Fitting a nanobody to ribosomal protein uS17

The surface this nanobody covers on uS17, a protein of the bacterial small ribosomal subunit, is a patchwork of loops and strands. One loop is rich in aspartate and lysine, and another is built from asparagine, serine, glycine and valine. Beside them, a largely hydrophobic strand leads into the lysine-bearing end of the chain.

The target sequence is: MSTENTTEAPERNYRKTRRGYVVSDKMDKTVVVEVEDRVKHALYGKVMRRTTKVKAHDENNSVGVGDLVSIMETRPLAATKRWRVVEILEKAK

The starting nanobody is: QLQLVESGGGLVQAGGSMRLSCAASRNDGLDYMGWHRQAPGKQRELVAKIRDERIRYADSVKGRFTISRDNTKNTVYLQMNSLKVEDTAVYYCAATRLYTIDMYWGQGTQVTVSS

Predicted structure:
């Protein structure tokens, strides 16, 4: 009889995630997502807001313009596509 | 379990028209519904998708195909006009659920366009 009390440790997230609004879904299996990043200026120390557009993979063409999505960093799928959609956080409208 | 049941399809002459229908067994939590197709030797591709008033068509079918949805019947339709031999494929009904990116698929229906 085995009575081992094994607790499965949660997997640590080793990949960056971001959230942002889909601004284009015209490409097959690819959406453009607008994300806001905060960056600290090394010399002056103030925090700056930066909005960038990134391409994210949407294998099933499941999201559309205006959706708030969560994207996760992945190995490059194309020269400029290093993210994939993992969740829809809010639907457009 | 969500089930998608396609109807329509078959043989049609080039330049002709055909209407596909797809009924979903449930409507709770559905988001996009739409149609994809797979021609012999090619990857499955999006044809059209619809969410409320938001519609997207593949460039290859824009102006010839019309997608519509009747939420009271949980049914999506694809009206295909001015059919070309290149439109020959198995057409799959597809649906997503809210807040997921997972896709549910129908069994597919063959559309064959003869010259």
């Amino acid at each position: 009889m085995s009575t081992e009390n094994t607790t499965e440790a949660p997997e640590r997230n080793y990949r960056k995630t971001r959230r942002g609004y889909v601004v284009s879904d015209k490409m097959d299996k690819t959406v453009v997502v607008e994300v806001e990043d905060r960056v600290k200026h090394a010399l002056y120390g103030k925090v700056m807001r930066r909005t960038t557009k990134v391409k994210a993979h949407d294998e099933n063409n499941s999201v559309g313009v205006g959706d708030l999505v969560s994207i996760m960093e992945t190995r490059p799928l194309a020269a400029t596509k290093r993210w994939r959609v993992v969740e829809i956080l809010e639907k457009a409208k | 379990q969500l089930q998608l049941v396609e109807s329509g399809g078959g043989l049609v002459q080039a330049g002709g028209s055909m209407r596909l229908s797809c009924a979903a067994s449930r409507n709770d939590g559905l988001d996009y519904m739409g149609w994809h197709r797979q021609a012999p030797g090619k990857q499955r591709e999006l044809v059209a998708k619809i969410r409320d008033e938001r519609i997207r068509y593949a460039d290859s079918v824009k102006g010839r195909f019309t997608i519509s949805r009747d939420n009271t019947k949980n049914t999506v339709y694809l009206q295909m006009n001015s059919l070309k031999v290149e439109d020959t494929a198995v057409y799959y009904c597809a649906a997503t659920r809210l807040y997921t990116i997972d896709m549910y698929w129908g069994q597919g229906t063959q559309v064959t366009v003869s010259s």

Residues are numbered sequentially along each chain, without an antibody numbering scheme. All structures and outcomes here are computed rather than measured, with each effect judged by comparing predicted interfaces. Every variant is built on the best design so far, the incumbent, and compared with it. CDR1, CDR2 and CDR3 are the nanobody's binding loops.

Variant 1. The binder receives R56→Y in CDR2, along with I101→Y and D102→S in CDR3. R56 hydrogen-bonds to the backbone of target D25 and K26. I101 rests against target V85 and V86 while its backbone bonds to target S62, and D102 has no consistent partner. The variant is predicted to bind more weakly, so the starting design stays. No reliable binding arrangement emerges. Losing arginine's hydrogen bonds or crowding the isoleucine's site could be responsible, but the changes cannot be separated here.

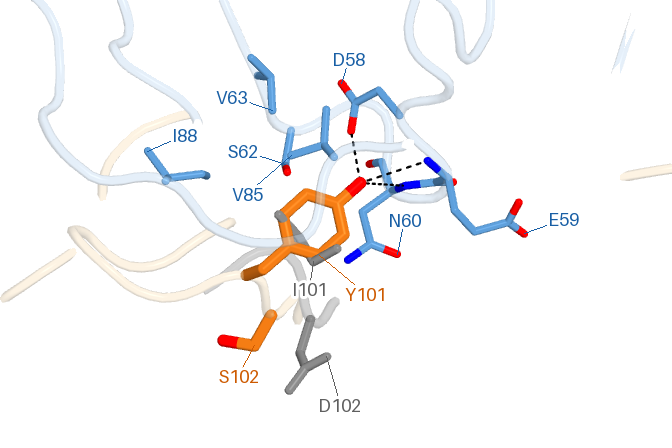
Binder changes I101→Y and D102→S near target D58, N60, S62 and V85, with old side chains in gray, new ones in orange and target residues in blue. Here and below, any dashes link polar atoms that lie close in one sampled model; some don't hold up in repeat predictions, and the text doesn't count them.

Variant 2. This one combines R51→V in CDR2 with L98→E and I101→L in CDR3. Binder R51 forms a salt bridge with target D67, both R51 and L98 lie against target K91, and I101 meets the target's V85 and V86. The modelled interaction gets weaker, and the nanobody's placement becomes uncertain. Valine cannot replace the salt bridge, which is a plausible cause, although the new charge at 98 or leucine's different branching may also matter.

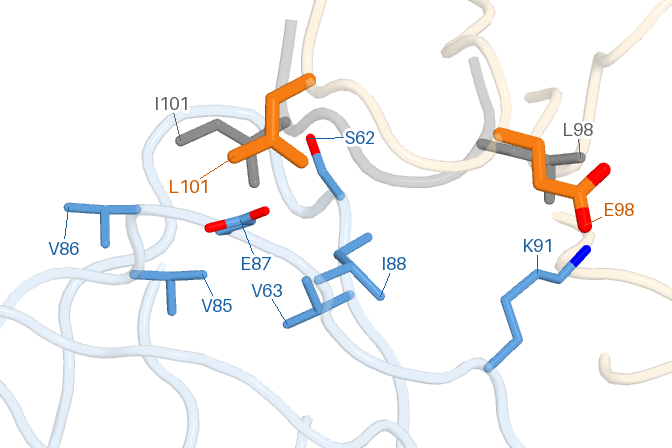
I101→L and L98→E, laid onto the incumbent's pose, beside target S62, V85, V86, I88 and K91.

Variant 3. The changes T96→Q, Y99→F and M103→A all fall in CDR3, where the old residues touch target S62, L89 and N60, respectively. Together they are predicted to stabilize the complex, and all three pass into the new incumbent. Binder Q96 adds a hydrogen bond to the backbone of target S62, F99 lies along target L89, E90 and K91, and A103 still reaches target N60. Elsewhere, binder R51 gains a bond to the backbone of target A92, while Y32 loses contact with target S62 and V63, and L98 with target K91. A longer polar side chain and a ring without its hydroxyl may seat the loop better, but no single change can take the credit.

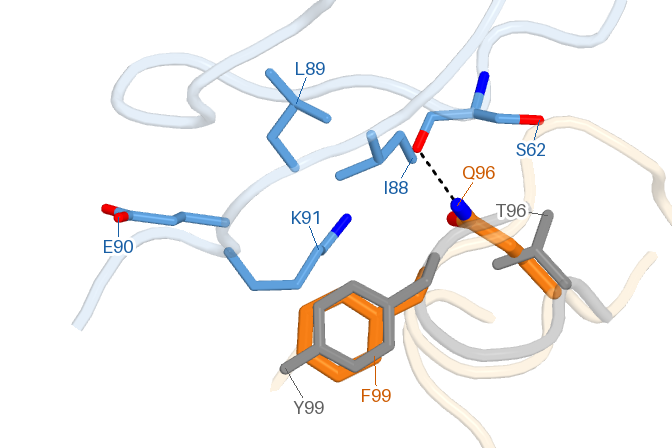
Y99→F and T96→Q with target S62, I88, L89, E90 and K91.

Variant 4. D102→P alters a CDR3 residue that only grazes target N60 and S62. The change is expected to hurt badly, and the prediction no longer settles on a clear complex. Such light contacts do not explain the loss. Proline restricts the backbone, however, and may distort the loop next to binder I101, whose own backbone bonds to the target.

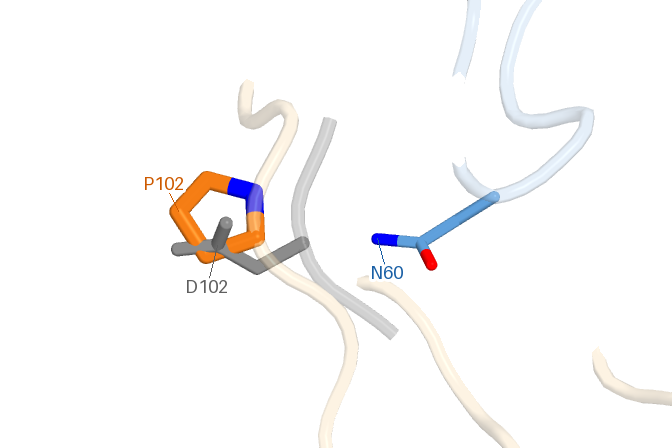
D102→P beside target N60.

Variant 5. In CDR1, D31→N swaps the acid that pairs with target K91 for a neutral amide of similar size. Predicted binding is essentially unchanged, and the incumbent keeps D31. N31 merely brushes target S62, I88 and K91. Binder Y32 regains target S62 and V63, and K49 gains a salt bridge with target D25, while R51 and R56 lose their bonds to the target backbone. These gains and losses may roughly cancel.

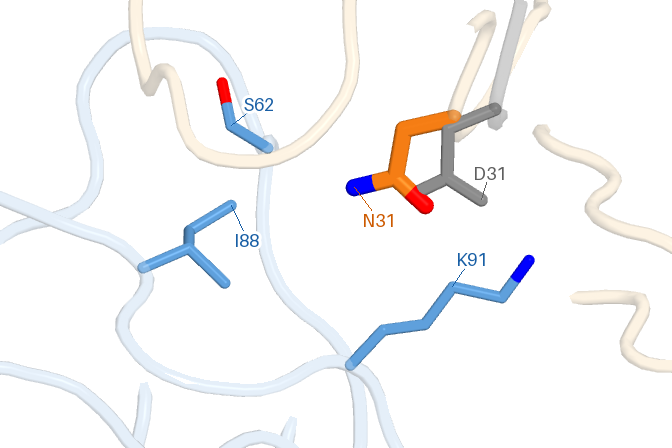
D31→N with target S62, I88 and K91.

Variant 6. I101→Y now appears alone. In the incumbent, this isoleucine nestles among target V85, V86 and I88, and its backbone hydrogen-bonds to target N60 and S62. The variant is predicted to bind far more weakly, with no dependable geometry from which to read new contacts. A site that suits a compact hydrocarbon probably has trouble accommodating a long ring with a polar tip.

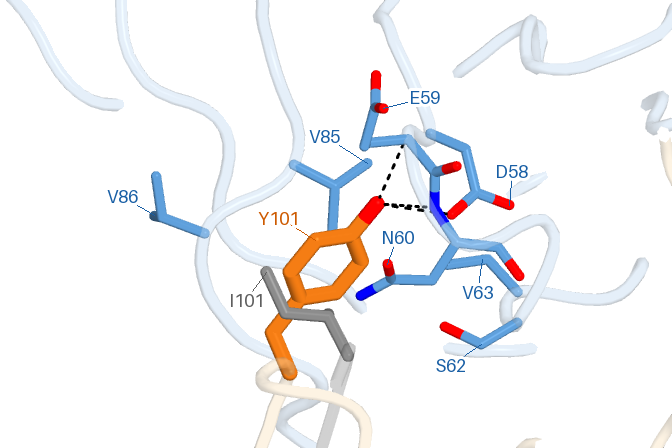
I101→Y among target D58, E59, N60, S62, V63, V85 and V86.

Variant 7. K49→I and R54→W in CDR2 come with Q96→S in CDR3. Each old side chain hydrogen-bonds to the target's backbone: K49 at N61 and V63, R54 at V65, and Q96 at S62. This set is predicted to destabilize the complex severely, leaving the binder's position unresolved. Exposed backbone carbonyls are good partners for long hydrogen-bond donors. Isoleucine's side chain has no donor, tryptophan is bulky and serine is short, so any of them could contribute.

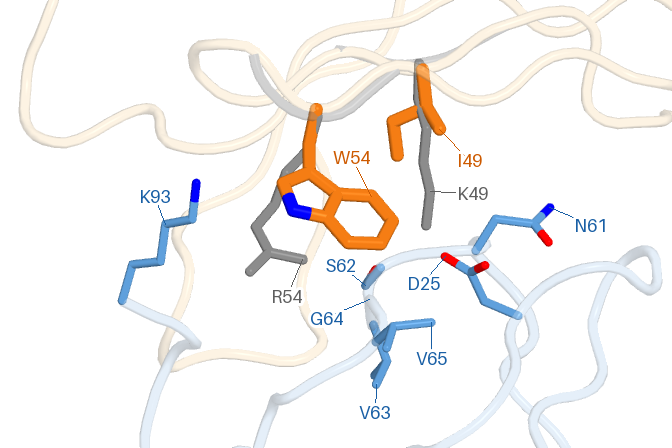
K49→I and R54→W, overlaid on the incumbent's pose, near target D25, N61, V63 and V65.

Variant 8. R51→F puts an aromatic ring in place of the binder arginine that pairs with target D67 and bonds to the backbone of target A92, close to the like charge of target K91. The modelled interaction gets much weaker, and no trustworthy arrangement is found. Any relief from repulsion is apparently outweighed by the loss of arginine's polar contacts.

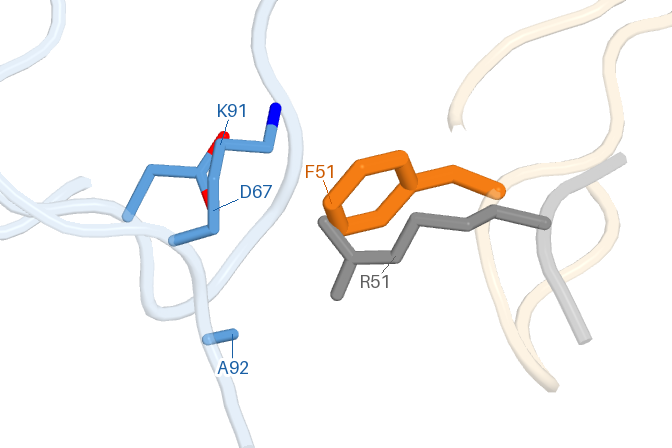
R51→F, laid onto the incumbent's pose, with target D67, K91 and A92.

Variant 9. R56→D reverses the charge of the binder residue that leans on target K26 and bonds to the backbone of D25 and K26. It is predicted to impair binding greatly, and the new contacts cannot be assigned with confidence. Aspartate might seem a natural partner for the target's lysine, but it cannot donate hydrogen bonds to carbonyls, and target D25 may repel it.

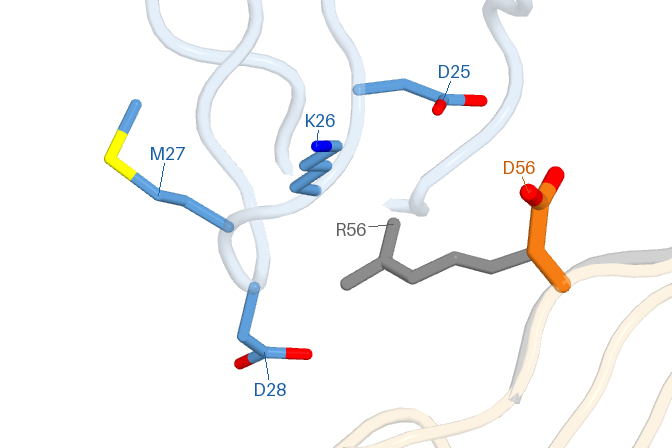
R56→D, superimposed on the incumbent's pose, beside target D25, K26, M27 and D28.

Variant 10. Here Y32→L in CDR1 joins R54→L and R56→K in CDR2. Binder Y32 touches target G64, R54 bonds to the backbone of target V65, and R56 to that of target D25 and K26. The combination is expected to hurt, and the docking is ill defined. Lysine keeps the charge at 56 but lacks arginine's broad array of donors, while leucine at 54 offers none. Either could matter, as could the change at 32.

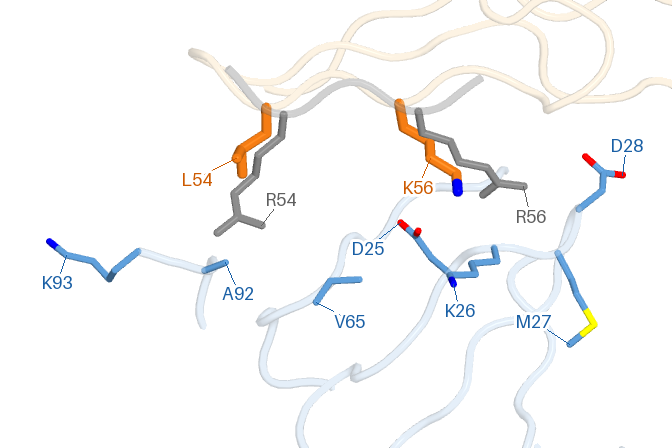
R56→K and R54→L near target D25, K26, V65, A92 and K93.

Variant 11. R56→Y is made on its own, again replacing the arginine that holds the backbone of target D25 and K26. The nanobody is predicted to bind much more weakly and has no well-defined position. Tyrosine is large and can donate a hydrogen bond, so this result, taken with the aspartate variant, suggests that the site favors arginine's particular mix of reach, donors and positive charge.

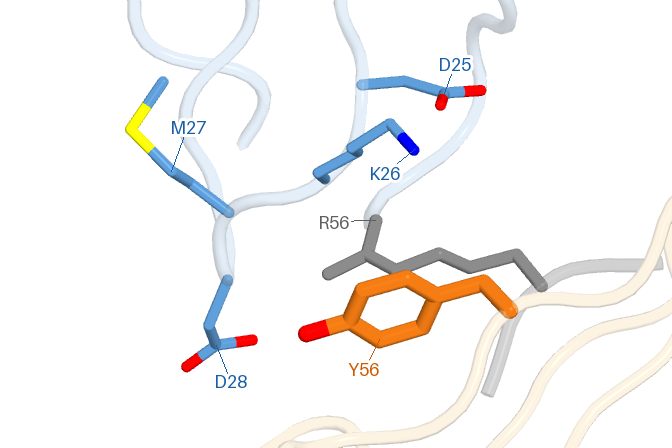
R56→Y with target D25, K26, M27 and D28.

Variant 12. Q96→N shortens by one methylene the CDR3 amide that touches target S62 and bonds to its backbone. This variant is predicted to bind more tightly and becomes the incumbent. N96 stays against S62 but gives up the hydrogen bond, and binder R51 loses its bond to target A92. In exchange, binder Y32 recovers target S62 and V63, and K49 forms a salt bridge with target D25. The shorter side chain may let its neighbors settle more comfortably. Similar shifts accompany D31→N without a predicted gain, though, so they are an incomplete explanation.

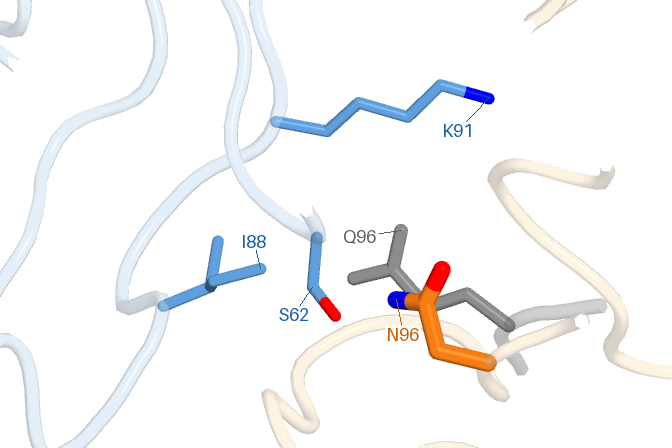
Q96→N near target S62, I88 and K91.

Variant 13. I101→Y returns, this time alongside N96. The isoleucine still sits against target V85, V86 and I88, with backbone bonds to target N60 and S62. Once more the change is predicted to destabilize the complex greatly, but now the contacts can be read. Y101 hydrogen-bonds to target D58 and to the backbone of E59 and N60, and it keeps V85 and V86 while losing I88. Binder F99 picks up target L89, and N96 slips off target S62. The ring seems to find its new partners at the expense of the original fit, a reminder that added contacts need not mean a better interface.

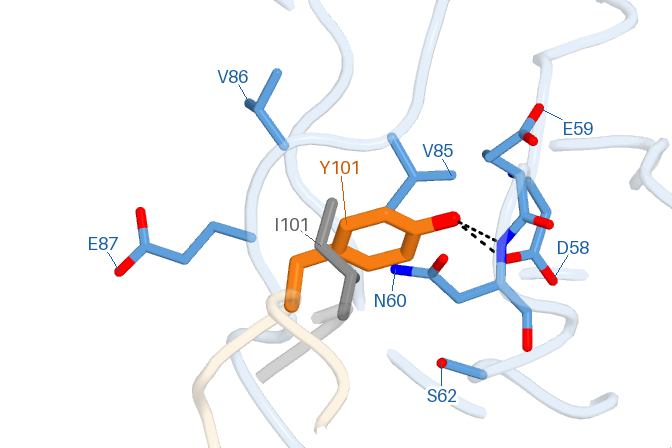
I101→Y with target D58, E59, N60, S62, V85, V86 and E87.

Variant 14. Y32→T, R54→G and R56→N each shrink a binder side chain. Y32 covers target S62, V63 and G64, R54 bonds to the backbone of target V65, and R56 both touches and bonds to target D25 and K26. The modelled interaction gets far weaker, with no convincing bound arrangement. The shorter residues probably cannot span the gap to the target backbone, though their separate effects are unknown.

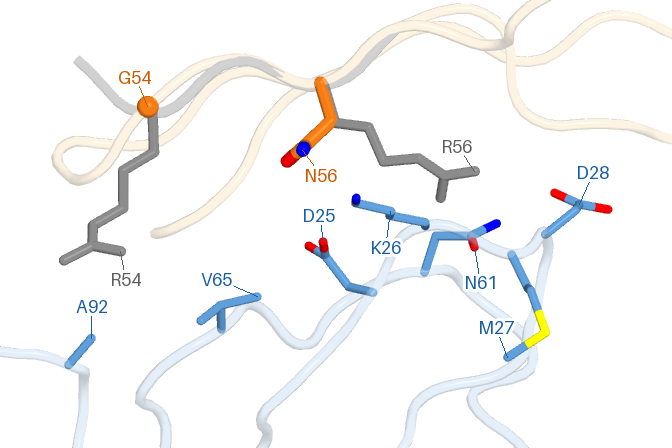
R56→N and R54→G, laid onto the incumbent's pose, near target D25, K26, N61, V65 and A92.

Variant 15. R51→Q places a neutral, polar side chain where the binder's arginine pairs with target D67 and lies against target K91. The change is predicted to impair binding sharply. Q51 makes only glancing contact with target G64, D67 and K91. Since neither phenylalanine nor glutamine can stand in for arginine, the salt bridge is the likeliest missing ingredient.

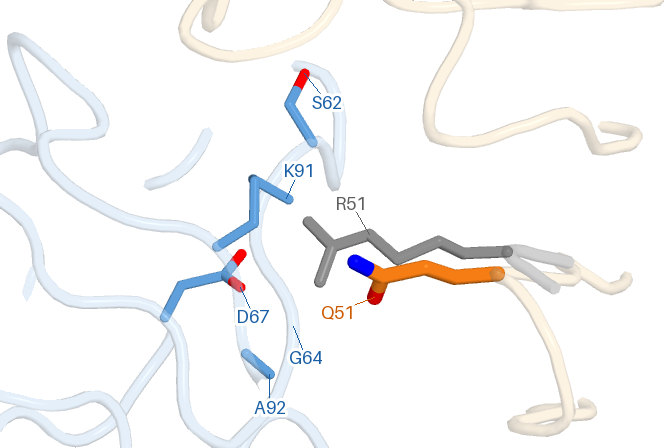
R51→Q with target S62, G64, D67, K91 and A92.

Variant 16. Y32→M replaces the CDR1 ring lying across target S62, V63 and G64 with a slim, flexible side chain. The change is expected to help, and it is carried forward. Of those partners, M32 keeps only S62, so the contacts alone do not account for the gain. Methionine may simply fit against this target loop with less crowding.

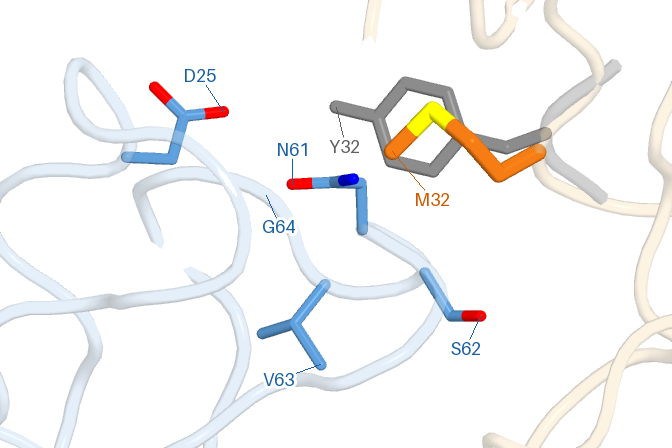
Y32→M near target D25, N61, S62, V63 and G64.

The best design overall is variant 16, which is predicted to bind far more tightly than the start and has a confidently modelled interface. It carries Y32→M, T96→N (by way of glutamine), Y99→F and M103→A.

Its sequence is: QLQLVESGGGLVQAGGSMRLSCAASRNDGLDMMGWHRQAPGKQRELVAKIRDERIRYADSVKGRFTISRDNTKNTVYLQMNSLKVEDTAVYYCAANRLFTIDAYWGQGTQVTVSS

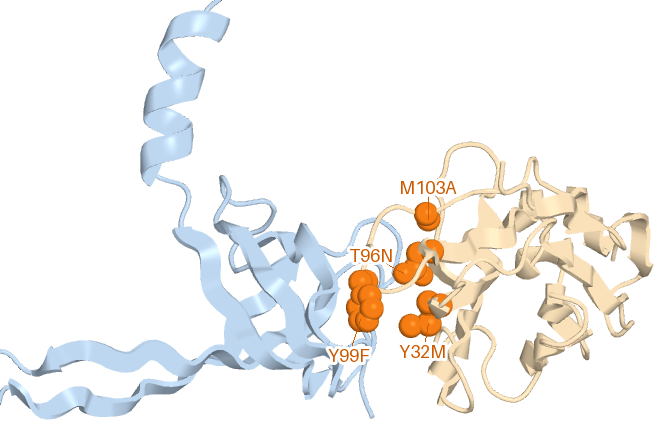
The whole final complex, with the target in pale blue, the binder in pale orange and the side chains that differ from the start as orange spheres.

For this surface of uS17, the predictions favor long, positively charged side chains in CDR2. Binder R51 pairs with target D67, and R56 engages target D25 and K26. Every single replacement of either brings a large predicted loss. K49 also pairs with target D25 and bonds to the backbone of N61 and V63, but it and R54 are changed only in combinations, so the case for them is less direct. Binder D31 and D52 meet target K91, although a neutral amide is tolerated at 31.

In CDR3, the predictions favor a compact hydrophobic residue at 101, where isoleucine lies along the target strand from V85 to I88 and its backbone bonds to target N60 and S62. Against S62, they prefer asparagine to glutamine at binder position 96, and methionine to tyrosine at position 32 in CDR1. Phenylalanine at 99 and alanine at 103 fit this picture, though neither is tested alone. The things to avoid are tyrosine at 101, proline at 102, and neutral or acidic replacements for the arginines at 51 and 56.